Biochemist: The target is an Immunity protein 35 domain-containing protein from Pseudonocardiaceae: MTDDTSNDTSNDISDLKAAEFVKAQAPRLFAAIVTKLGEDASTIIGWGMEFKDSTAYMVSADGRNQYFLAEAENALMYIRSGPDVVPDIVWVSPVSGEAEVDA

The starting nanobody, numbered sequentially rather than by an antibody scheme, is: QVQLVETGGGLVQPGGSLRLSCTASGFTRKIRLATWYRQAPGKQRELVAVINEYIGSINYTDSVRGRFTISRDNTKNMVYLQMNSLKPEDTAVYYCNVVSVNSWGQGTQVTVSS

Predicted complex (target, then binder):
């Protein structure tokens, strides 16, 4: 019982480090939405992700169109915004542990 | 973490004016799309003004058009709402929002009464 190596522990640390590395590199998921003036109901018109260099990729909600964007907010140029419609970008966040939690 | 802070509300007589300000603390990008909402007692929050620089558009609901002016200061990342010719129907808590900020400030109370 003297050869108690840490190989399994090493592998566990390596798995945790890889998961943390991926998590730190993950793009930010967002939805592009529209809301009509005078209302509080929104419609999702696209889903996207923003990369660390601020560039983004978005797919329309029906899956038919793709957009390569210099930044996530440029999605708003592809949203039909008449006088009565206001576009926005909504970031998807974890339910708990989010620094932006209202309290 | 972005925090929105609205100021400039108060009590004013009908026909008076107020200027609301909105500071987006922690917002590191330029503000290109911003809105003002209001919520009167017992009513749902409604969008009343929008400035959208992506399409070069400024718009208002019909009830405030010609009386309210939304603007922003590029150098300070601040948003404003100039409110003129105020009516009792404008009494509400006013909230700003900035595109991609998914939270609300405390708002600022505007009360218009004789």
């Amino acid at each position: 019982m003297t050869d108690d190596t840490s190989n399994d522990t090493s592998n566990d640390i390596s798995d945790l480090k890889a998961a943390e590395f991926v998590k730190a590199q993950a793009p930010r998921l967002f939805a592009a939405i529209v809301t009509k003036l005078g209302e509080d109901a929104s419609t999702i018109i696209g889903w996207g992700m923003e990369f660390k260099d601020s560039t983004a990729y978005m797919v329309s909600a029906d899956g038919r169109n793709q957009y390569f964007l210099a930044e996530a907010e440029n999605a708003l140029m592809y949203i039909r915004s008449g006088p009565d419609v206001v576009p926005d970008i909504v970031w998807v966040s974890p339910v708990s542990g989010e620094a932006e939690v209202d309290a | 973490q972005v925090q929105l802070v609205e100021t400039g509300g108060g009590l004013v007589q009908p026909g008076g004016s107020l200027r609301l300000s909105c500071t987006a603390s922690g917002f590191t990008r330029k503000i290109r799309l911003a809105t003002w909402y209001r919520q009167a007692p017992g009513k749902q929050r409604e969008l009343v003004a929008v400035i959208n620089e992506y399409i070069g558009s400024i718009n208002y609901t019909d009830s405030v058009r010609g009386r309210f002016t939304i603007s922003r200061d590029n150098t300070k990342n601040m948003v404003y709402l100039q409110m003129n010719s105020l009516k009792p129907e404008d009494t509400a808590v006013y909230y700003c929002n900035v595109v991609s900020v998914n939270s609300w400030g405390q708002g600022t109370q505007v009360t218009v009464s004789s």

Structural biologist: The structures and binding effects are all model predictions, so experiments might show something different.

Biochemist: What does T35F, in the nanobody's CDR1, do?

Structural biologist: Predicted binding is much weaker. Thr35 only grazes the target's Val86, and with phenylalanine there the nanobody cannot be placed reliably. The likely reason is that a space suited to a small side chain cannot take an aromatic ring. Thr35 stays.

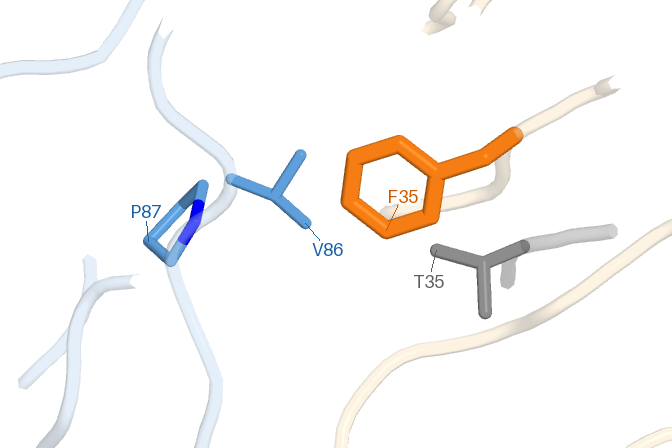
T35F beside target Val86 and Pro87, with the old side chain in gray, the new one in orange and target residues in blue. Throughout, dashed lines are the polar contacts of just the one model drawn; the discussion ignores those that don't recur across predictions.

Biochemist: What about Y54H, in CDR2?

Structural biologist: The modelled interaction gets far weaker. Tyr54 lies against Glu73, Leu76 and Met77 on a target helix and hydrogen-bonds to Glu73. The histidine variant has no dependable binding geometry, so I can only infer that a smaller, more polar ring covers the leucine and methionine poorly.

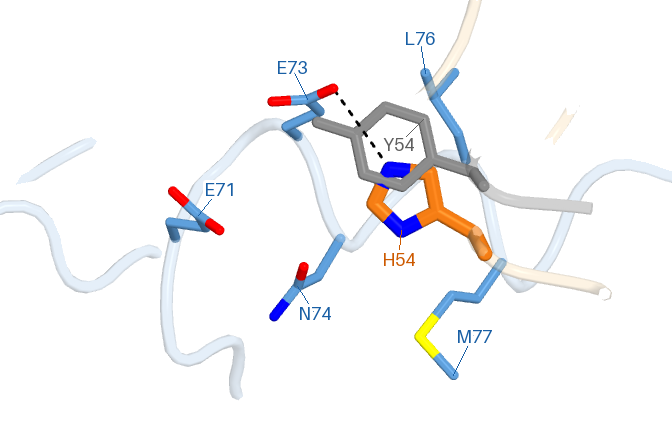
Y54H with target Glu71, Glu73, Asn74, Leu76 and Met77.

Biochemist: And V99H, in CDR3?

Structural biologist: That also weakens predicted binding greatly. Val99 rests against the target's Glu73, Leu76 and Asp88, whereas the histidine variant's placement is too uncertain to read contacts from. A bulkier ring may not fit where the target's helix and strand come together.

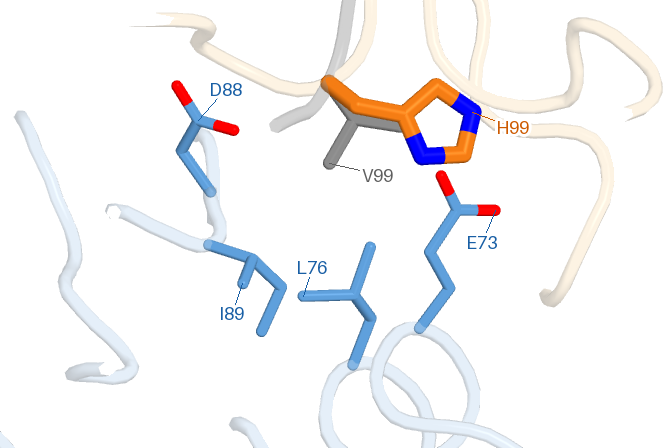
V99H laid onto the earlier design's pose, with target Glu73, Leu76, Asp88 and Ile89.

Biochemist: Back in CDR2, how does Y54R fare?

Structural biologist: Predicted binding is far weaker, and the starting sequence remains the best design so far. Arginine could in principle pair with the target's Glu73, but no convincing complex emerges. A flexible, charged side chain seems a poor replacement for a ring lying over target Leu76 and Met77.

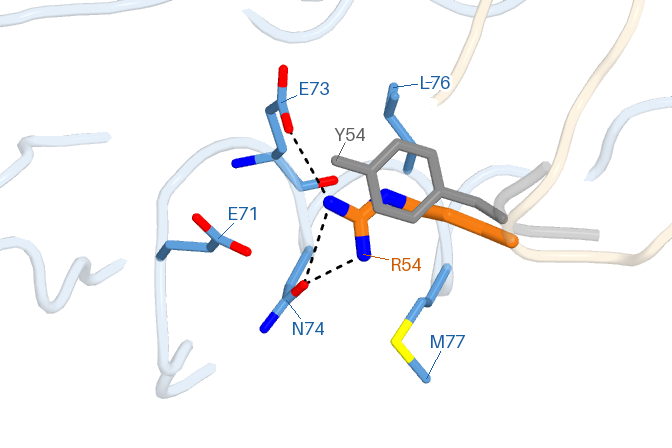
Y54R with target Glu71, Glu73, Asn74, Leu76 and Met77.

Biochemist: What happens with V99A in CDR3?

Structural biologist: The modelled interaction gets stronger, and this becomes the best design so far. Alanine gives up valine's packing and only brushes target Leu76 and Asp88. The target's Glu73 changes partners, leaving binder Tyr54 for a salt bridge with Arg29 and a hydrogen bond with Ser100. Binder Leu47 also gains a backbone hydrogen bond to target Glu39. Taken with the histidine result, this suggests that a small residue at 99 lets its neighbors settle against the target.

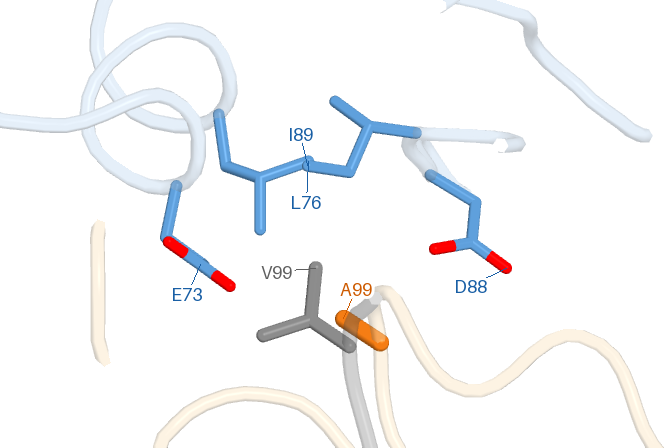
V99A with target Glu73, Leu76, Asp88 and Ile89.

Biochemist: On that background, what does Y54W/S100N do across CDR2 and CDR3?

Structural biologist: It makes predicted binding much weaker. Beforehand, binder Tyr54 covers target Leu76 and Met77, while Ser100 hydrogen-bonds to target Glu73 and, through its backbone, to Asp88 and Trp91. Afterwards there is no trustworthy arrangement to inspect. Both substitutions add bulk, which may crowd the interface, but this variant cannot apportion the blame. Neither is kept.

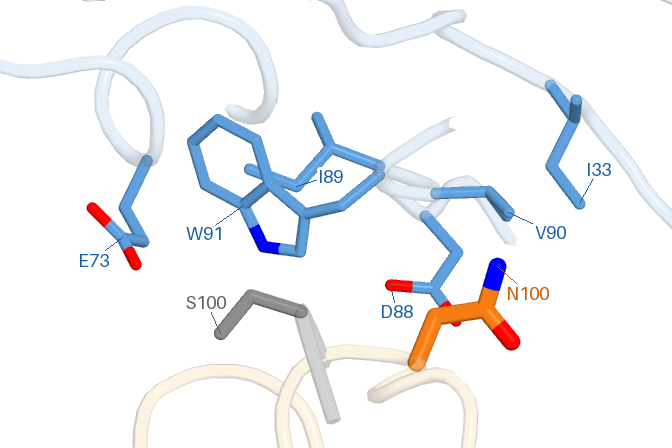
The S100N substitution, laid onto the earlier design's pose, with target Ile33, Glu73, Asp88, Ile89, Val90 and Trp91.

Biochemist: How about V50I, in CDR2?

Structural biologist: Predicted binding is stronger, so Ile50 joins Ala99. Valine touches the target's Leu37 and Val86, while isoleucine keeps only Val86, and the nanobody shifts. Binder Arg29 gains a salt bridge to target Glu50 and contact with Glu73, and binder Leu33 meets target Leu76. Framework residues Glu46 and Leu47 lose contacts around target Thr35 and Gly38. The extra methyl group may help by repositioning the nanobody more than by adding local packing.

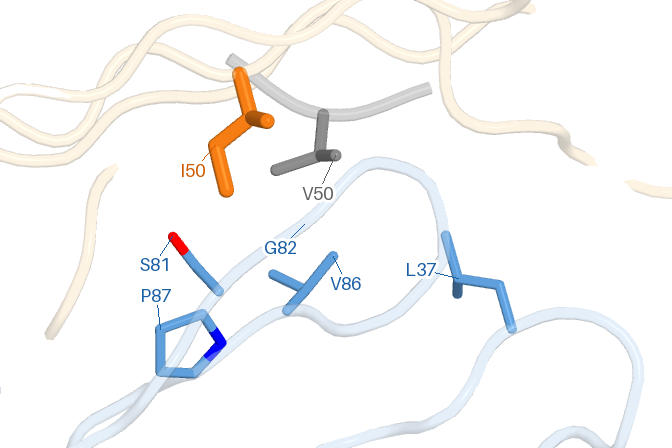
V50I with target Leu37, Ser81, Gly82, Val86 and Pro87.

Biochemist: What comes of F27R/Y54F, in CDR1 and CDR2?

Structural biologist: The pair strengthens the modelled interaction, and both are carried forward. Phe27 hardly reaches the target's Glu73, but Arg27 forms a salt bridge with it. Phe54 keeps tyrosine's packing against target Glu73, Leu76 and Met77 and adds Asn74. Binder Arg29 trades target Glu73 for Glu71, binder Arg32 gains salt bridges to both, and binder Asn59 loses its packing against target Pro83. Positive charge suits this acidic patch, and phenylalanine preserves the ring on the helix, but neither substitution can be credited alone.

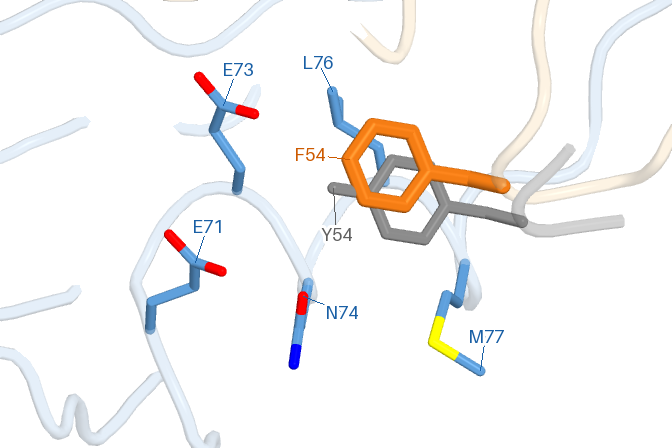
The Y54F substitution with target Glu71, Glu73, Asn74, Leu76 and Met77.

Biochemist: What does S100N do by itself in CDR3?

Structural biologist: Predicted binding is weaker than for the best design so far. Asparagine retains the hydrogen bond to target Glu73 and the backbone bond to Asp88. However, a different hydrogen bond replaces serine's backbone bond to Trp91, and packing against Ile89 disappears. Serine probably lets the loop sit more snugly along that target strand, and it stays.

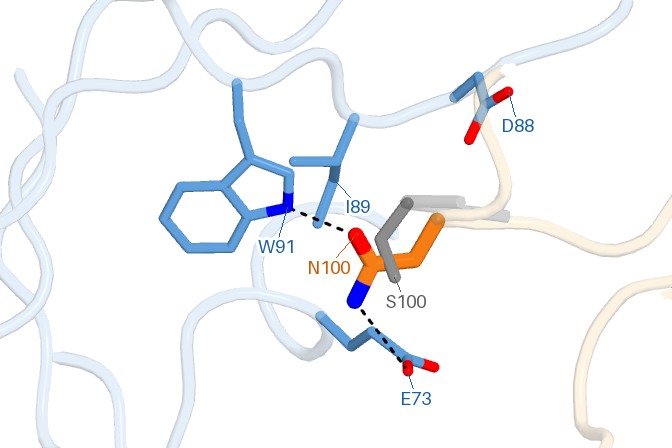
S100N with target Glu73, Asp88, Ile89 and Trp91.

Biochemist: And N52K, in CDR2?

Structural biologist: The modelled interaction becomes much weaker. Asn52 only skims the target's Pro87. Lysine reaches target Ser81 for a hydrogen bond, but the nanobody moves: its Phe54 comes off target Glu73 and Leu76, and its Arg32 loses the salt bridge to Glu73. The new bond appears to be poor compensation for a disturbed hold on the helix.

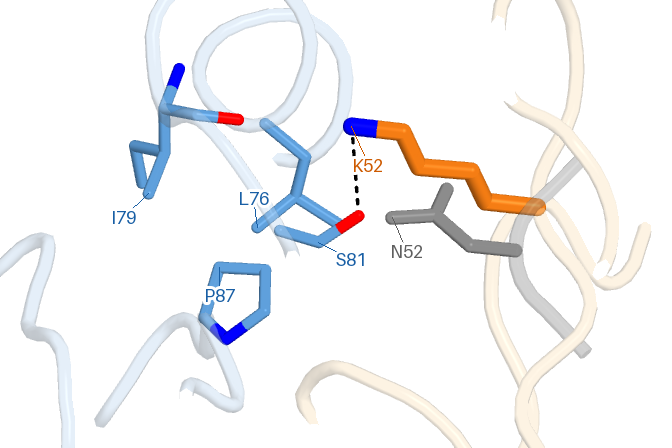
N52K with target Leu76, Ile79, Ser81 and Pro87.

Biochemist: In CDR1, what is the effect of R32I?

Structural biologist: It weakens predicted binding. Arg32 forms salt bridges with the target's Glu71 and Glu73 and a hydrogen bond with Asn74, whereas isoleucine makes only glancing contact with Glu73. Binder Arg29 picks up packing against Glu71, while binder Ser100 loses its packing against Glu73. A shorter, nonpolar side chain cannot replace arginine's polar links, which probably explains the loss.

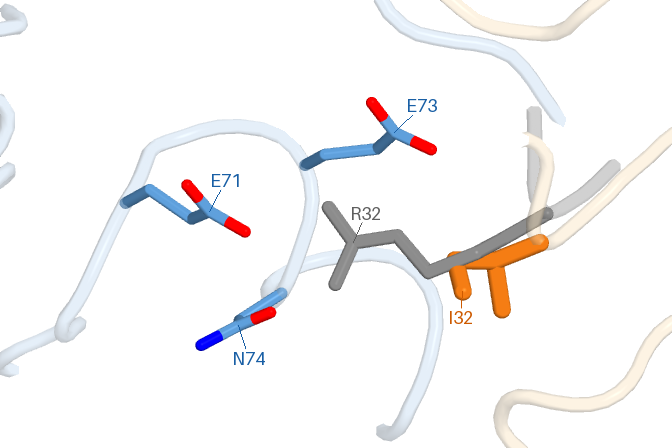
R32I with target Glu71, Glu73 and Asn74.

Biochemist: How does N52F turn out in CDR2?

Structural biologist: Predicted binding is far weaker. In place of asparagine's light touch on target Pro87, the ring lies against Leu76, and binder Ser100 gains packing with target Trp91. Yet binder Arg32 loses its salt bridge to target Glu73, as it does with Lys52. Large residues here may disturb that pairing, though the contacts do not fully explain so big a drop.

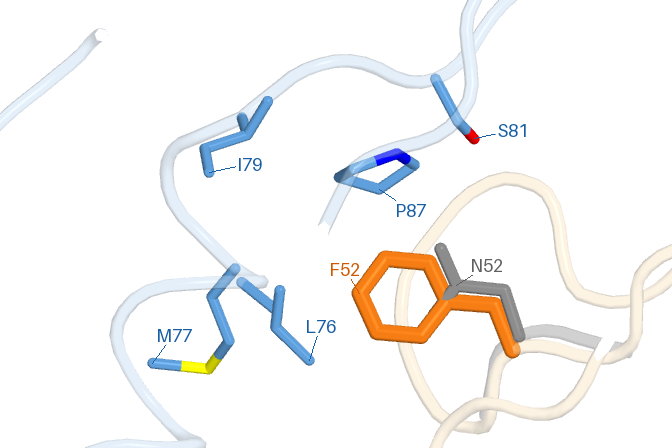
N52F with target Leu76, Met77, Ile79, Ser81 and Pro87.

Biochemist: What about I55V, in the same loop?

Structural biologist: The modelled interaction is essentially unchanged. Ile55 sits at the fringe of target Leu76, Met77 and Ser81, and valine still brushes Leu76 and Ser81. The missing methyl group apparently contributes little. The best design so far keeps isoleucine.

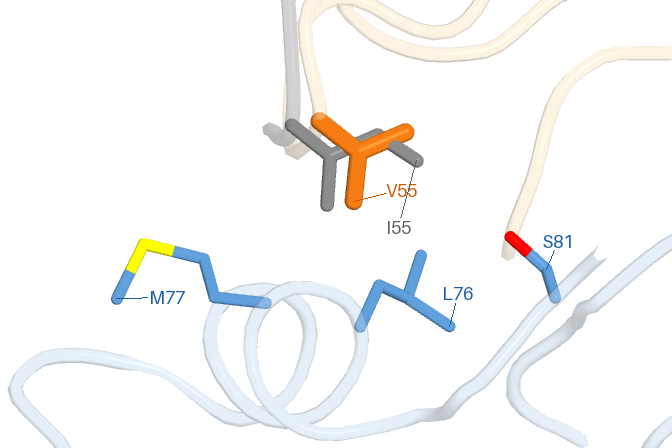
I55V with target Leu76, Met77 and Ser81.

Biochemist: What follows from R27Y, in CDR1?

Structural biologist: The modelled interaction gets weaker. Tyrosine offers the target's Glu73 a hydrogen bond in place of arginine's salt bridge. Binder Arg29 gains packing against Glu73, but binder Arg32 and Ser100 lose their hydrogen bonds to target Asn74 and Glu73, respectively, and Ile50 lifts off target Val86. This suggests that the charge at 27 is useful in its own right, so arginine stays.

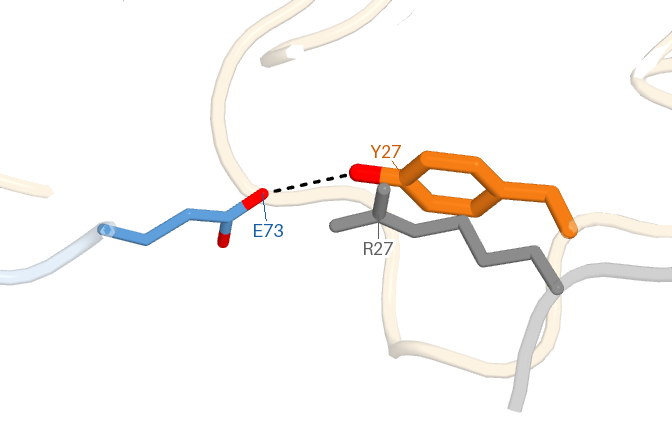
R27Y with target Glu73.

Biochemist: And S100K, in CDR3?

Structural biologist: Predicted binding is much weaker. Serine fits against target Glu73 and Ile89 with its backbone bonded to Asp88 and Trp91, while the lysine variant cannot be positioned with confidence. Despite the acidic neighbors, lysine is probably too long for this spot, in keeping with the asparagine result.

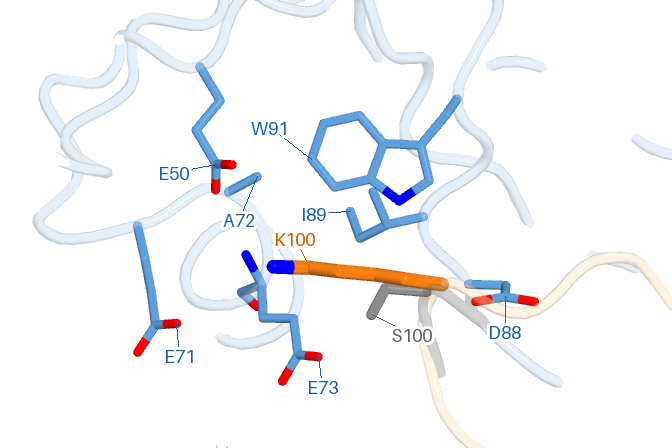
S100K laid onto the earlier design's pose, with target Glu50, Glu71, Ala72, Glu73, Asp88, Ile89 and Trp91.

Biochemist: What does F54K do in CDR2?

Structural biologist: It leaves the modelled interaction far weaker. Phe54 spreads across the target's Glu73, Asn74, Leu76 and Met77, and lysine yields no reliable complex. As with arginine at this position, positive charge seems unable to stand in for a flat, nonpolar face.

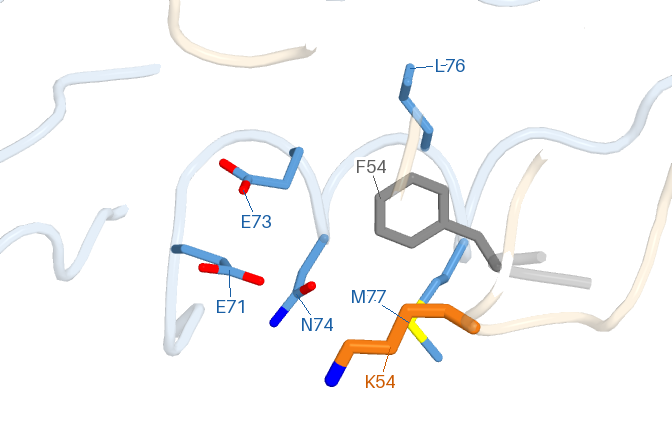
F54K with target Glu71, Glu73, Asn74, Leu76 and Met77.

Biochemist: Which design comes out best overall?

Structural biologist: The one carrying F27R/V50I/Y54F/V99A: QVQLVETGGGLVQPGGSLRLSCTASGRTRKIRLATWYRQAPGKQRELVAIINEFIGSINYTDSVRGRFTISRDNTKNMVYLQMNSLKPEDTAVYYCNVASVNSWGQGTQVTVSS

Its predicted binding is much stronger than the starting nanobody's, although confidence in the modelled interface is only moderate.

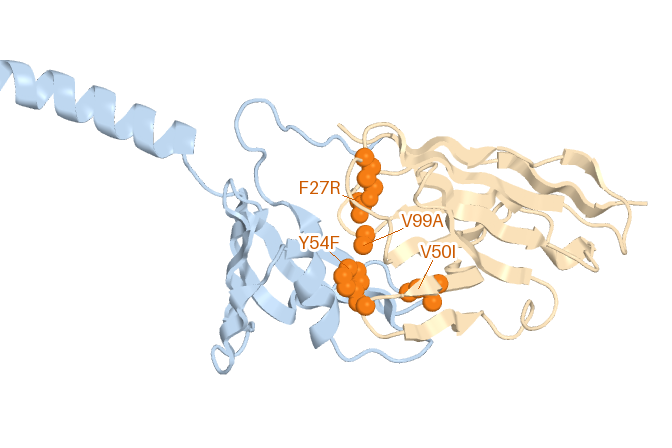
The whole final complex, with the target in pale blue, the binder in pale orange and the side chains that differ from the start as orange spheres.

Biochemist: So what does this target want from a binder?

Structural biologist: The predictions favor arginines at binder positions 27, 29 and 32, facing the acidic patch of target Glu50, Glu71 and Glu73. Beside them, they favor phenylalanine or tyrosine at 54, lying on the target helix over Leu76 and Met77. In CDR3, small residues do best: alanine at 99 and serine at 100, with Ser100 and Asn102 hydrogen-bonding along the target strand from Asp88 to Trp91. Aliphatic side chains complete the modelled interface, with binder Leu33 on target Pro87, Leu47 on Leu37 and Val86, and Ile50 on Val86. Binder positions 29, 33, 47 and 102 are never varied, so their roles rest on contacts alone.

The predictions disfavor added bulk at 35, 52, 99 and 100, histidine or a positively charged side chain at 54, and giving up the arginines at 27 or 32. Even on this acidic target, positive charge is favored only in particular places: it suits CDR1, whereas lysine at 52, 54 or 100 makes predicted binding much weaker.